The binder, an antibody Fv, covered a patch formed by two helices, the loop following one of them and a small piece of strand, where nonpolar side chains lay among charged ones. This surface belonged to the target, a DUF7662 domain-containing protein from Phenylobacterium sp. All structures and all changes in binding were computed, and none was confirmed by measurement.

Target sequence: MGKYDPLRAYLRRKRGEPVELSFDDLERILHALLPKGAQHHDWWSNDVADDAKTVQHHAWLDAGYEATLLPGERVSFRRRSPPA

Starting design: VH: QVQLVQSGAEVKKPGSSVKVSCKASGGNFKFEHFSWVRQAPGQGLEWMGWILFVLGTTNYAQKFQGRVIITADESSNTAYMELNSLKSEDTAVYYCAKHLFVKSYGKGMTYTDLIDIWGQGTMVTVSS VL: DIVLTQTPLSLPVSLGDQASISCRSSQSLQDSDGNNALHWYLQKPGQSPKLLIYKASDRASGVPDRFSGSGSGTDFTLKISRVEAEDLGVYFCSQSYDVNNITFGAGTKLELK

Structure prediction before any mutation:
Amino acid sequence: MGKYDPLRAYLRRKRGEPVELSFDDLERILHALLPKGAQHHDWWSNDVADDAKTVQHHAWLDAGYEATLLPGERVSFRRRSPPA
Amino acid sequence: QVQLVQSGAEVKKPGSSVKVSCKASGGNFKFEHFSWVRQAPGQGLEWMGWILFVLGTTNYAQKFQGRVIITADESSNTAYMELNSLKSEDTAVYYCAKHLFVKSYGKGMTYTDLIDIWGQGTMVTVSS
Amino acid sequence: DIVLTQTPLSLPVSLGDQASISCRSSQSLQDSDGNNALHWYLQKPGQSPKLLIYKASDRASGVPDRFSGSGSGTDFTLKISRVEAEDLGVYFCSQSYDVNNITFGAGTKLELK
């Protein structure tokens, strides 16, 4: 029942399709505010070692996605690797 | 303009079930929360539960846990409320309602979630 | 459950009167930033409820300025400075401090003498 589990659930339903969400969309999915750190690209990093993962990285990485912070408080989620 | 249009009145016997629909239009409802609230004749308002439209995740008032099922169909912008094992005390107008999320800034940042726009209501009468 | 107690339950008025309705909560509705998750709705005869005031004092879109909300913590008041015929109906306070257990007051019927 982690704070970011609803985002993981949402992304899993998308099954690798590209997803773009605003911070407002994300906060509605989470039923909680994003932290101030989410304004920085590092918070959305995809290249974290498993032992350095924070709870938010599990939300998109475990769903098979990579996140990219976009201008205007938006986030792009794309499949980590192309289908075979 | 956001509008919520509910299914028509129903007459039911005790022990049966009812399923009321609520079609939303005039906005993007993917990430919205919707509540169901009922009002017995001449009485006040009673919150039954909410649903997050896109995920179908729900939270039910304790009084209705085990008897109410709230669902949503994203493709048709329609939410549903099913109430099982009906009793005469369940005679009421049933409302669907869309939430409004409001961010507030002060010493820190918080948000307030509240019921905003209501459907027209659906009368459900339970009688022998 | 957070219990909201409205007084009075019936408020007879003449048009043009000032009206005042109280809502008392069994626990504080104030968050750490001082915001109060207390809201007011009007249900006119034969209609659905409509949002009037949210966060204790903020008027919803299209709500005339003769409606004002005040209070904090456990004690809240809705005032109507000059009652008009379109204001008649039942007023409910509601809390969303606990978003997983929203509750309503019993209602105050504003009616002509």
């Amino acid at each position: 029942m982690g704070k970011y589990d609803p985002l993981r659930a949402y992304l899993r339903r998308k099954r690798g399709e590209p997803v773009e969400l605003s911070f407002d969309d994300l906060e509605r999915i989470l039923h909680a505010l994003l932290p101030k750190g989410a304004q920085h690209h590092d918070w959305w990093s995809n290249d974290v070692a498993d032992d350095a993962k924070t709870v938010q990285h599990h939300a998109w990485l475990d769903a098979g996605y990579e996140a990219t912070l976009l201008p205007g408080e938006r986030v792009s989620f794309r499949r980590r690797s192309p289908p075979a | 303009q956001v509008q919520l249009v509910q299914s028509g009145a129903e007459v039911k016997k005790p022990g049966s079930s009812v399923k009321v629909s609520c079609k939303a239009s005039g906005g993007n409802f993917k990430f919205e929360h919707f509540s169901w609230v009922r009002q017995a004749p001449g009485q006040g308002l009673e919150w039954m539960g909410w649903i997050l439209f896109v995920l179908g995740t729900t939270n039910y008032a304790q009084k209705f846990q085990g008897r109410v099922i709230i669902t949503a169909d994203e493709s048709s912008n329609t939410a549903y409320m099913e109430l099982n094992s009906l009793k005469s005390e369940d005679t009421a107008v049933y409302y669907c309602a869309k939430h409004l999320f409001v961010k507030s800034y002060g010493k820190g940042m918080t948000y307030t979630d509240l019921i905003d726009i209501w459907g027209q209501g659906t009368m459900v009468t339970v009688s022998s | 459950d957070i219990v909201l107690t409205q007084t009075p339950l019936s408020l007879p008025v003449s048009l043009g009167d000032q009206a005042s309705i109280s809502c008392r909560s069994s626990q504080s509705l104030q968050d750490s930033d001082g915001n109060n998750a207390l809201h007011w709705y009007l249900q006119k005869p034969g209609q659905s409820p409509k949002l009037l005031i949210y966060k204790a004092s903020d008027r919803a879109s299209g709500v005339p300025d003769r409606f004002s909300g005040s209070g904090s913590g456990t004690d809240f008041t809705l005032k109507i400075s000059r009652v008009e015929a379109e204001d008649l109906g039942v007023y409910f306070c509601s809390q969303s401090y606990d978003v997983n257990n929203i509750t309503f007051g019993a209602g105050t019927k504003l009616e002509l003498k």

Binder residues are marked VH or VL and numbered sequentially along each chain, not by an antibody scheme. Each step was compared with the reference, the best design up to that point.

Step 1 was VL V99H, in CDR-L3, where the valine rested against His31 in the target's loop. With this substitution, predicted binding came out about equal to that of the reference, still the starting design. The histidine also lay against target His31, so its larger, more polar side chain apparently did the same job. It was not kept.

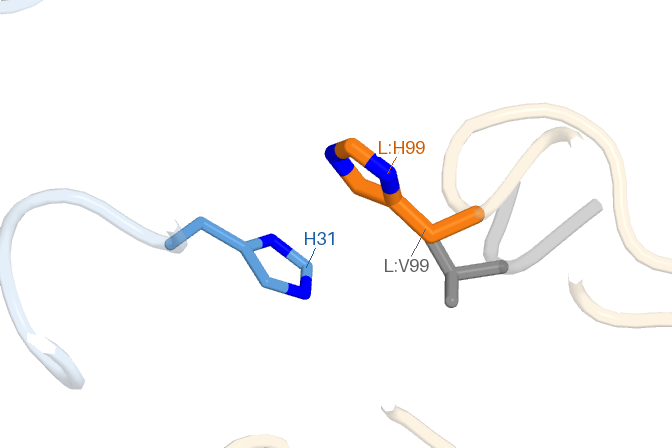
VL V99H beside target His31, with the old side chain in gray, the new one in orange and the target in blue. These views use one predicted model apiece and draw its polar contacts as dashes; only those that persist from model to model count as bonds in the text.

Step 2 tried VL V99T at the same contact with target His31. All told, the variant bound no differently in the model and was set aside. Threonine only grazed His31, and VH Phe101 lost its own contact with that residue, which suggested that neither contact contributed much.

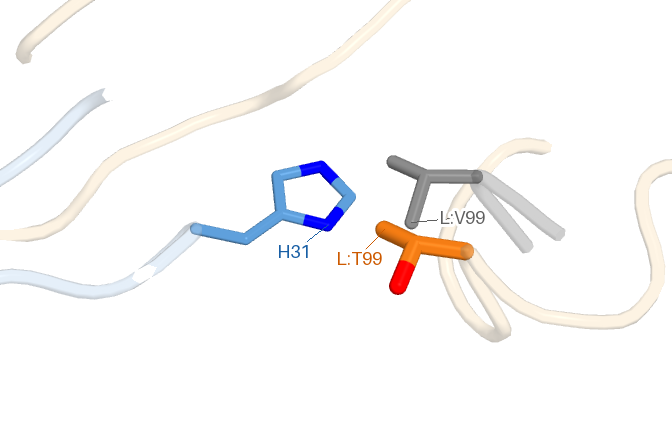
VL V99T beside target His31.

Step 3 was VH F31D, in CDR-H1. The phenylalanine sat between the target's helices, against Tyr10, Leu21, Asp25, Arg28 and Ile29. The variant was predicted to lose a great deal of affinity and was dropped. No reliable bound structure emerged. Aspartate probably left a largely nonpolar pocket unfilled while bringing a negative charge close to target Asp25.

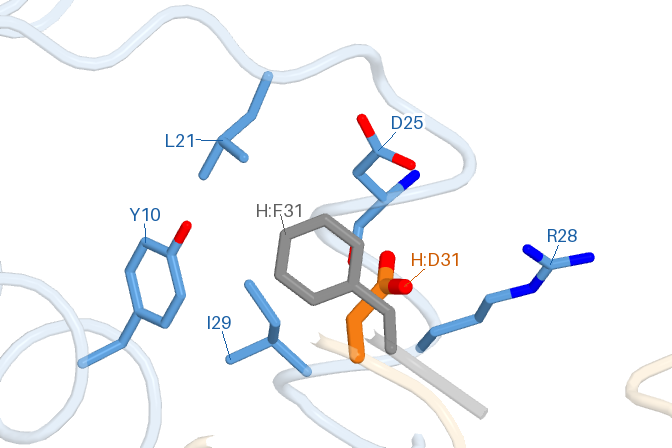
VH F31D with target Tyr10, Leu21, Asp25, Arg28 and Ile29.

Step 4 introduced VH T110Y in CDR-H3, where the threonine just brushed target Leu33. Computed binding came out level with the reference, which stayed in place. Tyrosine made no closer contact with Leu33, so the added ring seemed to find nothing useful to cover. VH Phe101 again slipped off target His31 without evident cost.

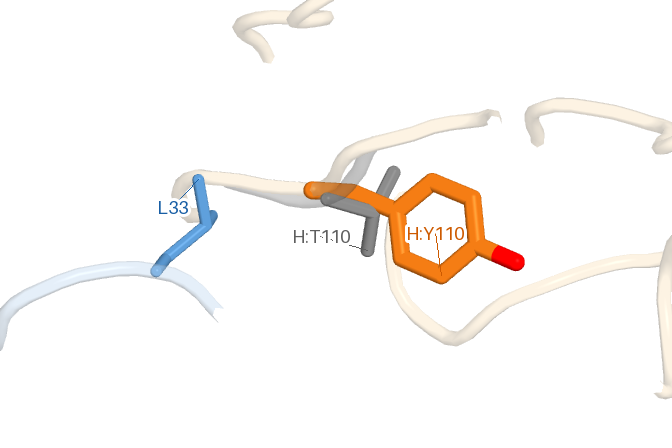
VH T110Y near target Leu33.

Step 5 was VH F101M, replacing a CDR-H3 ring that leaned on target Arg28 and His31. Overall, the variant was expected to bind much as the reference did, and it was not adopted. Methionine kept the Arg28 contact and gave up His31. A flexible nonpolar side chain against the arginine appeared to be enough here.

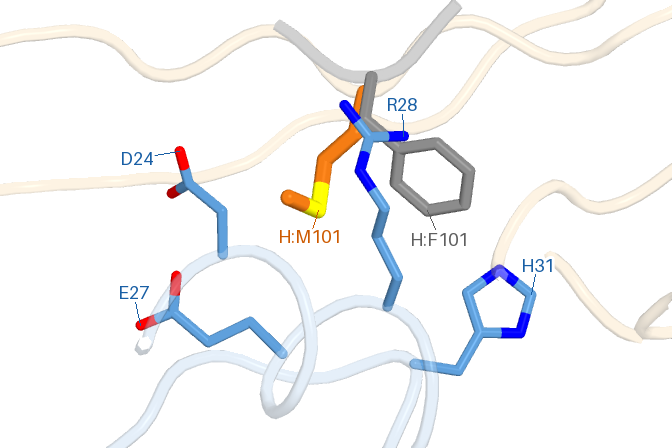
VH F101M with target Asp24, Glu27, Arg28 and His31.

Step 6 was VH H33Y, in CDR-H1, where the histidine lay against target His31. The variant was predicted to gain affinity and became the reference. Tyrosine preserved that contact, packed against target Arg28 and formed a hydrogen bond to its backbone. The longer, hydroxyl-tipped ring probably helped by spanning the gap from the target's loop to the neighboring helix.

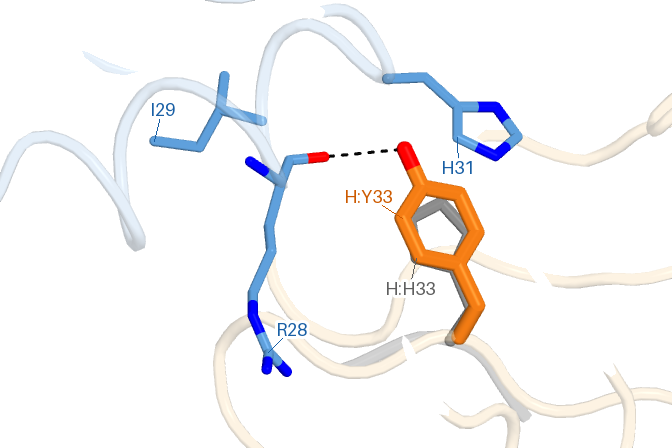
VH H33Y with target Arg28, Ile29 and His31.

Step 7 was VH K103Y. In the new reference, this CDR-H3 lysine formed salt bridges with target Asp24 and Glu27 and lay against Leu33. With the substitution, modelled binding came out weaker, and the lysine was retained. Tyrosine hydrogen-bonded to both acidic residues and packed against Asp24 and Leu33. Although the partners were the same, neutral hydrogen bonds apparently could not replace a positive charge beside this acidic patch.

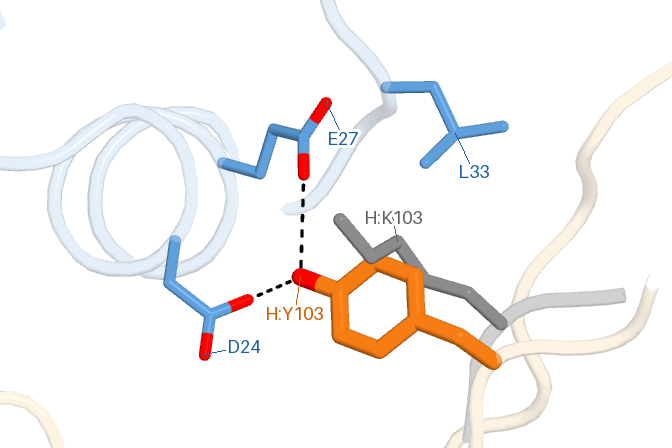
VH K103Y with target Asp24, Glu27 and Leu33.

Step 8 combined VH Y33T, L55E and F101W. VH Tyr33 had engaged target Arg28 and His31, and VH Phe101 had rested on Glu27 and Arg28. VH Leu55, in CDR-H2, had covered target Pro6, Ala9 and Tyr10, with a backbone hydrogen bond to Arg13. Taken together, the substitutions gave far weaker predicted binding and were discarded. The complex could not be modelled with confidence. Removing the tyrosine ring, putting a charge on a nonpolar patch and enlarging the other ring were all plausible causes, and this step could not separate them.

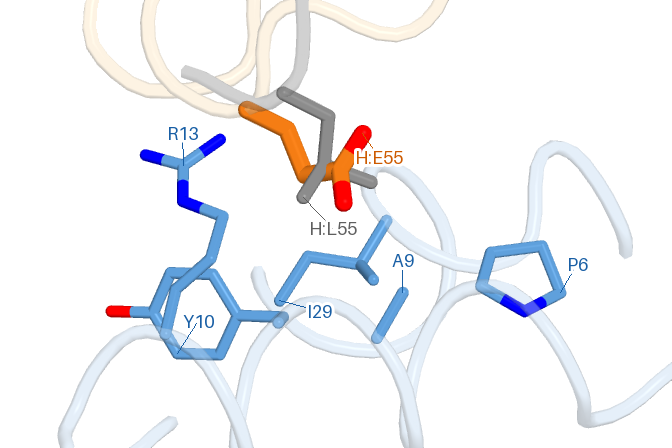
VH L55E, one of the combined substitutions, with target Pro6, Ala9, Tyr10, Arg13 and Ile29.

Step 9 tested VH Y33V alone, replacing the ring that contacted target His31 and Arg28 and hydrogen-bonded to the latter's backbone. The variant was expected to lose much of its affinity and was not kept. Its placement on the target was uncertain. Short, branched valine probably could not cover what histidine or tyrosine had covered. By extension, the similarly shaped threonine might have been enough to explain step 8.

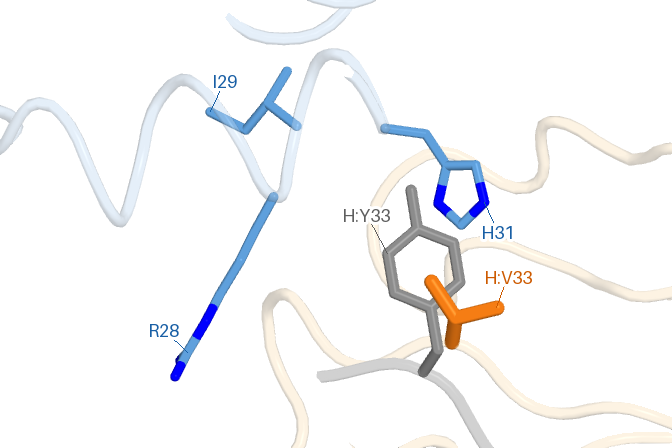
VH Y33V with target Arg28, Ile29 and His31.

Step 10 combined VH E32D, Y33N and Y111L. VH Glu32 had formed a salt bridge with target Arg28, VH Tyr33 had joined Arg28 to His31, and VH Tyr111 had lain along target His31, Ala32 and Leu33. With these substitutions, computed binding came out far below the reference, and none was carried forward. Aspartate kept the salt bridge, leucine kept the loop contacts, and VH Met109 settled against target Leu33. Asparagine hydrogen-bonded to target His31 but lost the ring packing and the link to Arg28. That made VH position 33 the likeliest cause, though the other substitutions could have contributed.

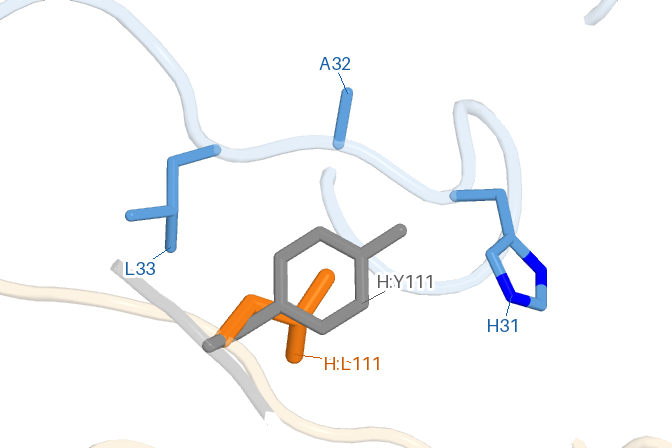
VH Y111L, one of the combined substitutions, with target His31, Ala32 and Leu33.

Step 11 was VH K30E, in CDR-H1. The lysine packed against target Tyr10 and hydrogen-bonded to it, while sitting close to the like charge of target Lys14. All told, the variant bound more strongly in the prediction and became the reference, now carrying both H33Y and K30E. Glutamate kept a hydrogen bond to Tyr10 and formed a salt bridge with Lys14. Turning repulsion into attraction probably outweighed the packing lost against Tyr10.

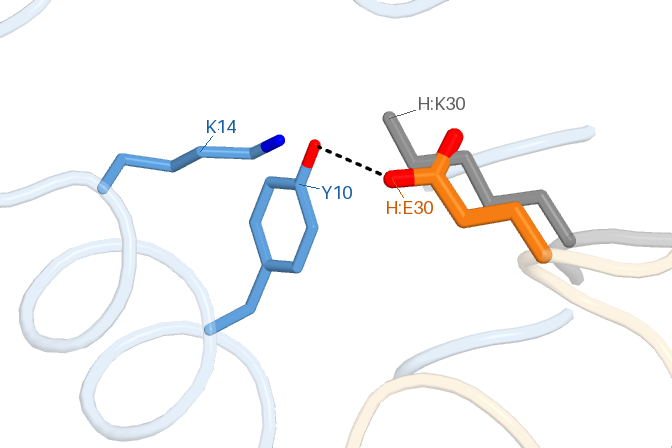
VH K30E with target Tyr10 and Lys14.

Step 12 was VH L55V, shortening the side chain that covered target Pro6, Ala9 and Tyr10. The variant was predicted to lose affinity, so leucine stayed. Valine still met Ala9 and Tyr10 but fell short of Pro6. VH Tyr111 gained a hydrogen bond to the backbone of target Ala32, which apparently did not make up for the smaller nonpolar contact.

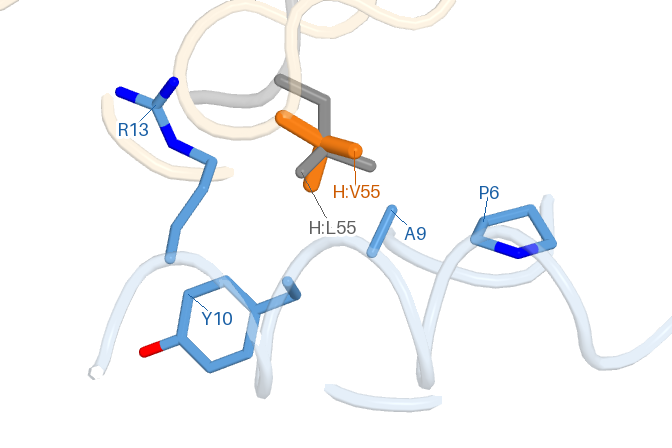
VH L55V with target Pro6, Ala9, Tyr10 and Arg13.

Step 13 was VH V102L, at a CDR-H3 position with no persistent contact with the target. Modelled binding came out about the same, and the reference was unchanged. Leucine did not engage the target either, as might be expected of a conservative substitution away from its surface.

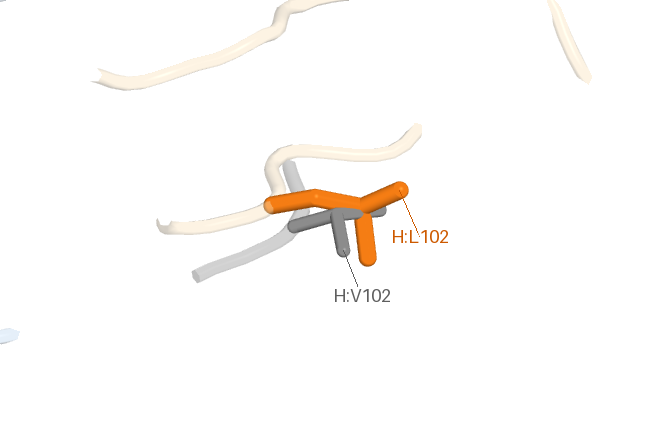
VH V102L, with no target residue close enough to be drawn.

Step 14 tested VH E32D by itself, at the salt bridge with target Arg28. On balance, the variant was computed to bind no differently and was not adopted. The shorter aspartate made only marginal contact with Arg28, so a close salt bridge seemed dispensable, at least while a negative charge remained nearby. This also made E32D an unlikely main cause of the loss in step 10.

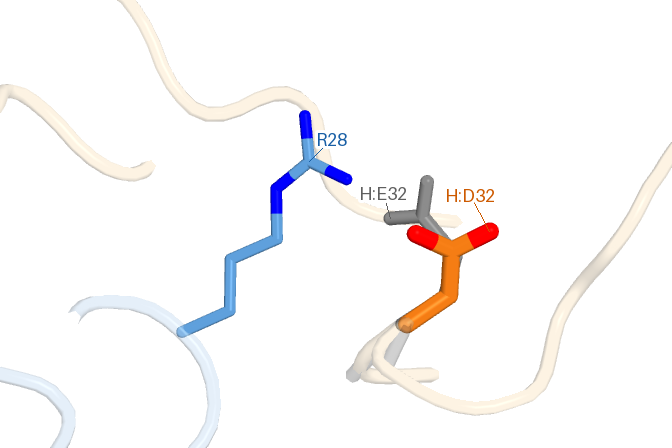
VH E32D beside target Arg28.

Step 15 was VH L52V, in CDR-H2, where the leucine lightly touched target Arg28 and Ile29. The variant was expected to lose affinity and was dropped. Valine had no lasting contact with the target, and VH Leu55 came away from target Pro6, the contact also lost in step 12. VH Leu52 may therefore have mattered by holding its loop in position more than through its own contacts.

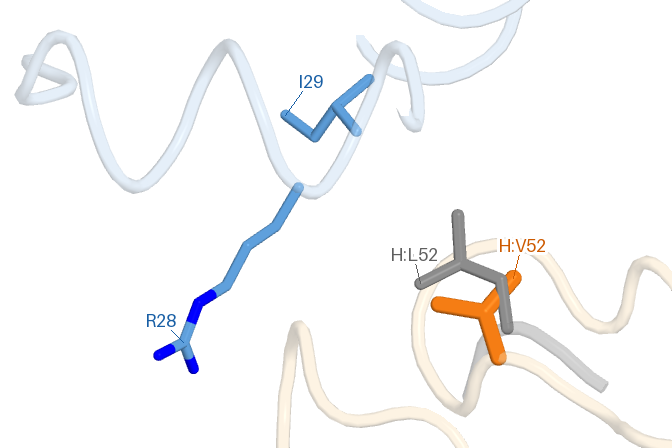
VH L52V near target Arg28 and Ile29.

Step 16 was VH Y33K, again replacing the tyrosine that lay against target Arg28 and His31 and bonded to the Arg28 backbone. With this substitution, predicted binding came out far weaker, and tyrosine stayed. No dependable bound arrangement was found. Lysine had length but no flat ring, and it would have brought a positive charge near Arg28. Since the uncharged valine had also fared poorly, the missing ring was the simplest shared explanation.

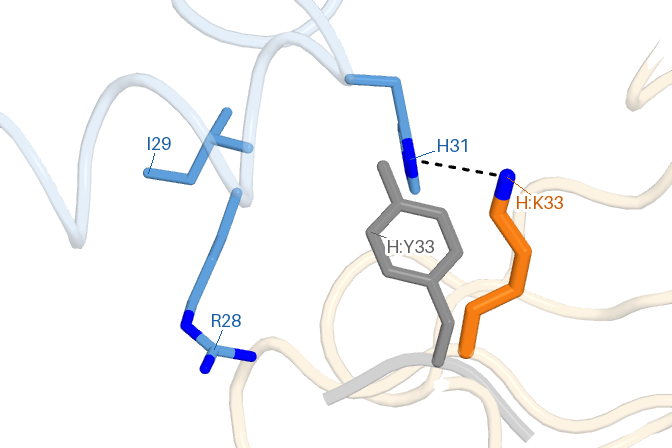
VH Y33K with target Arg28, Ile29 and His31.

Step 17 combined VH L100F, M109G and I115L, all in CDR-H3. VH Met109 only skimmed target Leu33, while VH Leu100 and Ile115 had no regular contact with the target. All told, the variant bound more strongly in the model and became the reference. The new residues added no contacts of their own. Instead, VH Lys103 packed against target Leu33, and VH Tyr105 gained packing and a hydrogen bond with target Glu27. Glycine's backbone freedom or altered packing within CDR-H3 may have let the loop settle closer, but no single substitution could be credited.

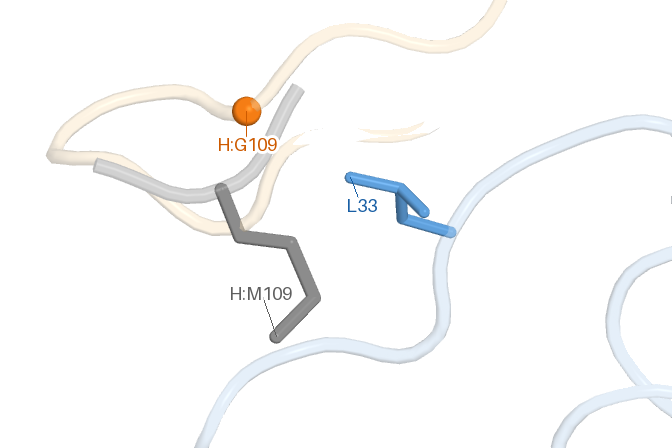
VH M109G, one of the combined substitutions, near target Leu33, with the old binder laid onto the new pose.

The best design overall carried VH K30E, H33Y, L100F, M109G and I115L, with VL unchanged. Its interface was modelled with confidence, and it was predicted to bind far more strongly than the starting design.

Final design: VH: QVQLVQSGAEVKKPGSSVKVSCKASGGNFEFEYFSWVRQAPGQGLEWMGWILFVLGTTNYAQKFQGRVIITADESSNTAYMELNSLKSEDTAVYYCAKHFFVKSYGKGGTYTDLLDIWGQGTMVTVSS VL: DIVLTQTPLSLPVSLGDQASISCRSSQSLQDSDGNNALHWYLQKPGQSPKLLIYKASDRASGVPDRFSGSGSGTDFTLKISRVEAEDLGVYFCSQSYDVNNITFGAGTKLELK

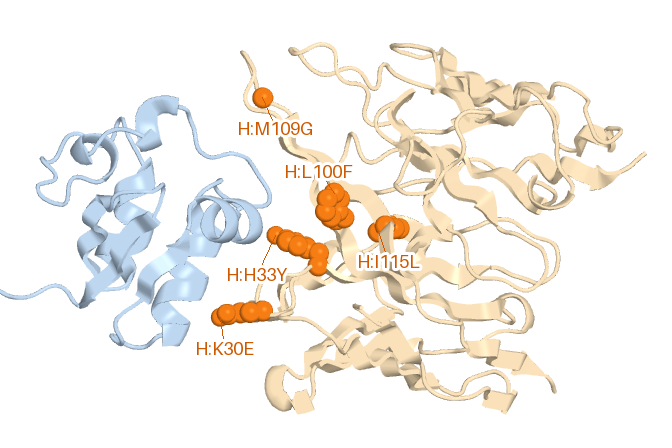
The whole final complex, with the target in pale blue, the binder in pale orange and the side chains that differ from the start as orange spheres.

Across these steps, the predictions favored a binder anchored by aromatic rings in CDR-H1: phenylalanine at VH position 31, in the pocket around target Tyr10, Leu21 and Ile29, and tyrosine at VH position 33, spanning target Arg28 and His31. They favored matched charges on either side, with glutamate at VH position 30 facing target Lys14 and lysine at VH position 103 facing target Asp24 and Glu27. In CDR-H2 they preferred leucine to valine at VH positions 52 and 55, apparently to keep target Pro6 covered. They also favored a CDR-H3 that lay closely over target Glu27 and the loop from His31 to Leu33, although the contribution of VH Tyr111 there was never tested alone. VL position 99 and VH positions 32, 101, 102 and 110 accepted the single substitutions tried without predicted benefit. The changes to avoid, by the same predictions, were an acid in the phenylalanine pocket, a nonaromatic residue at VH position 33, shorter CDR-H2 side chains, a positive charge beside target Lys14 and the loss of the one facing the acidic patch.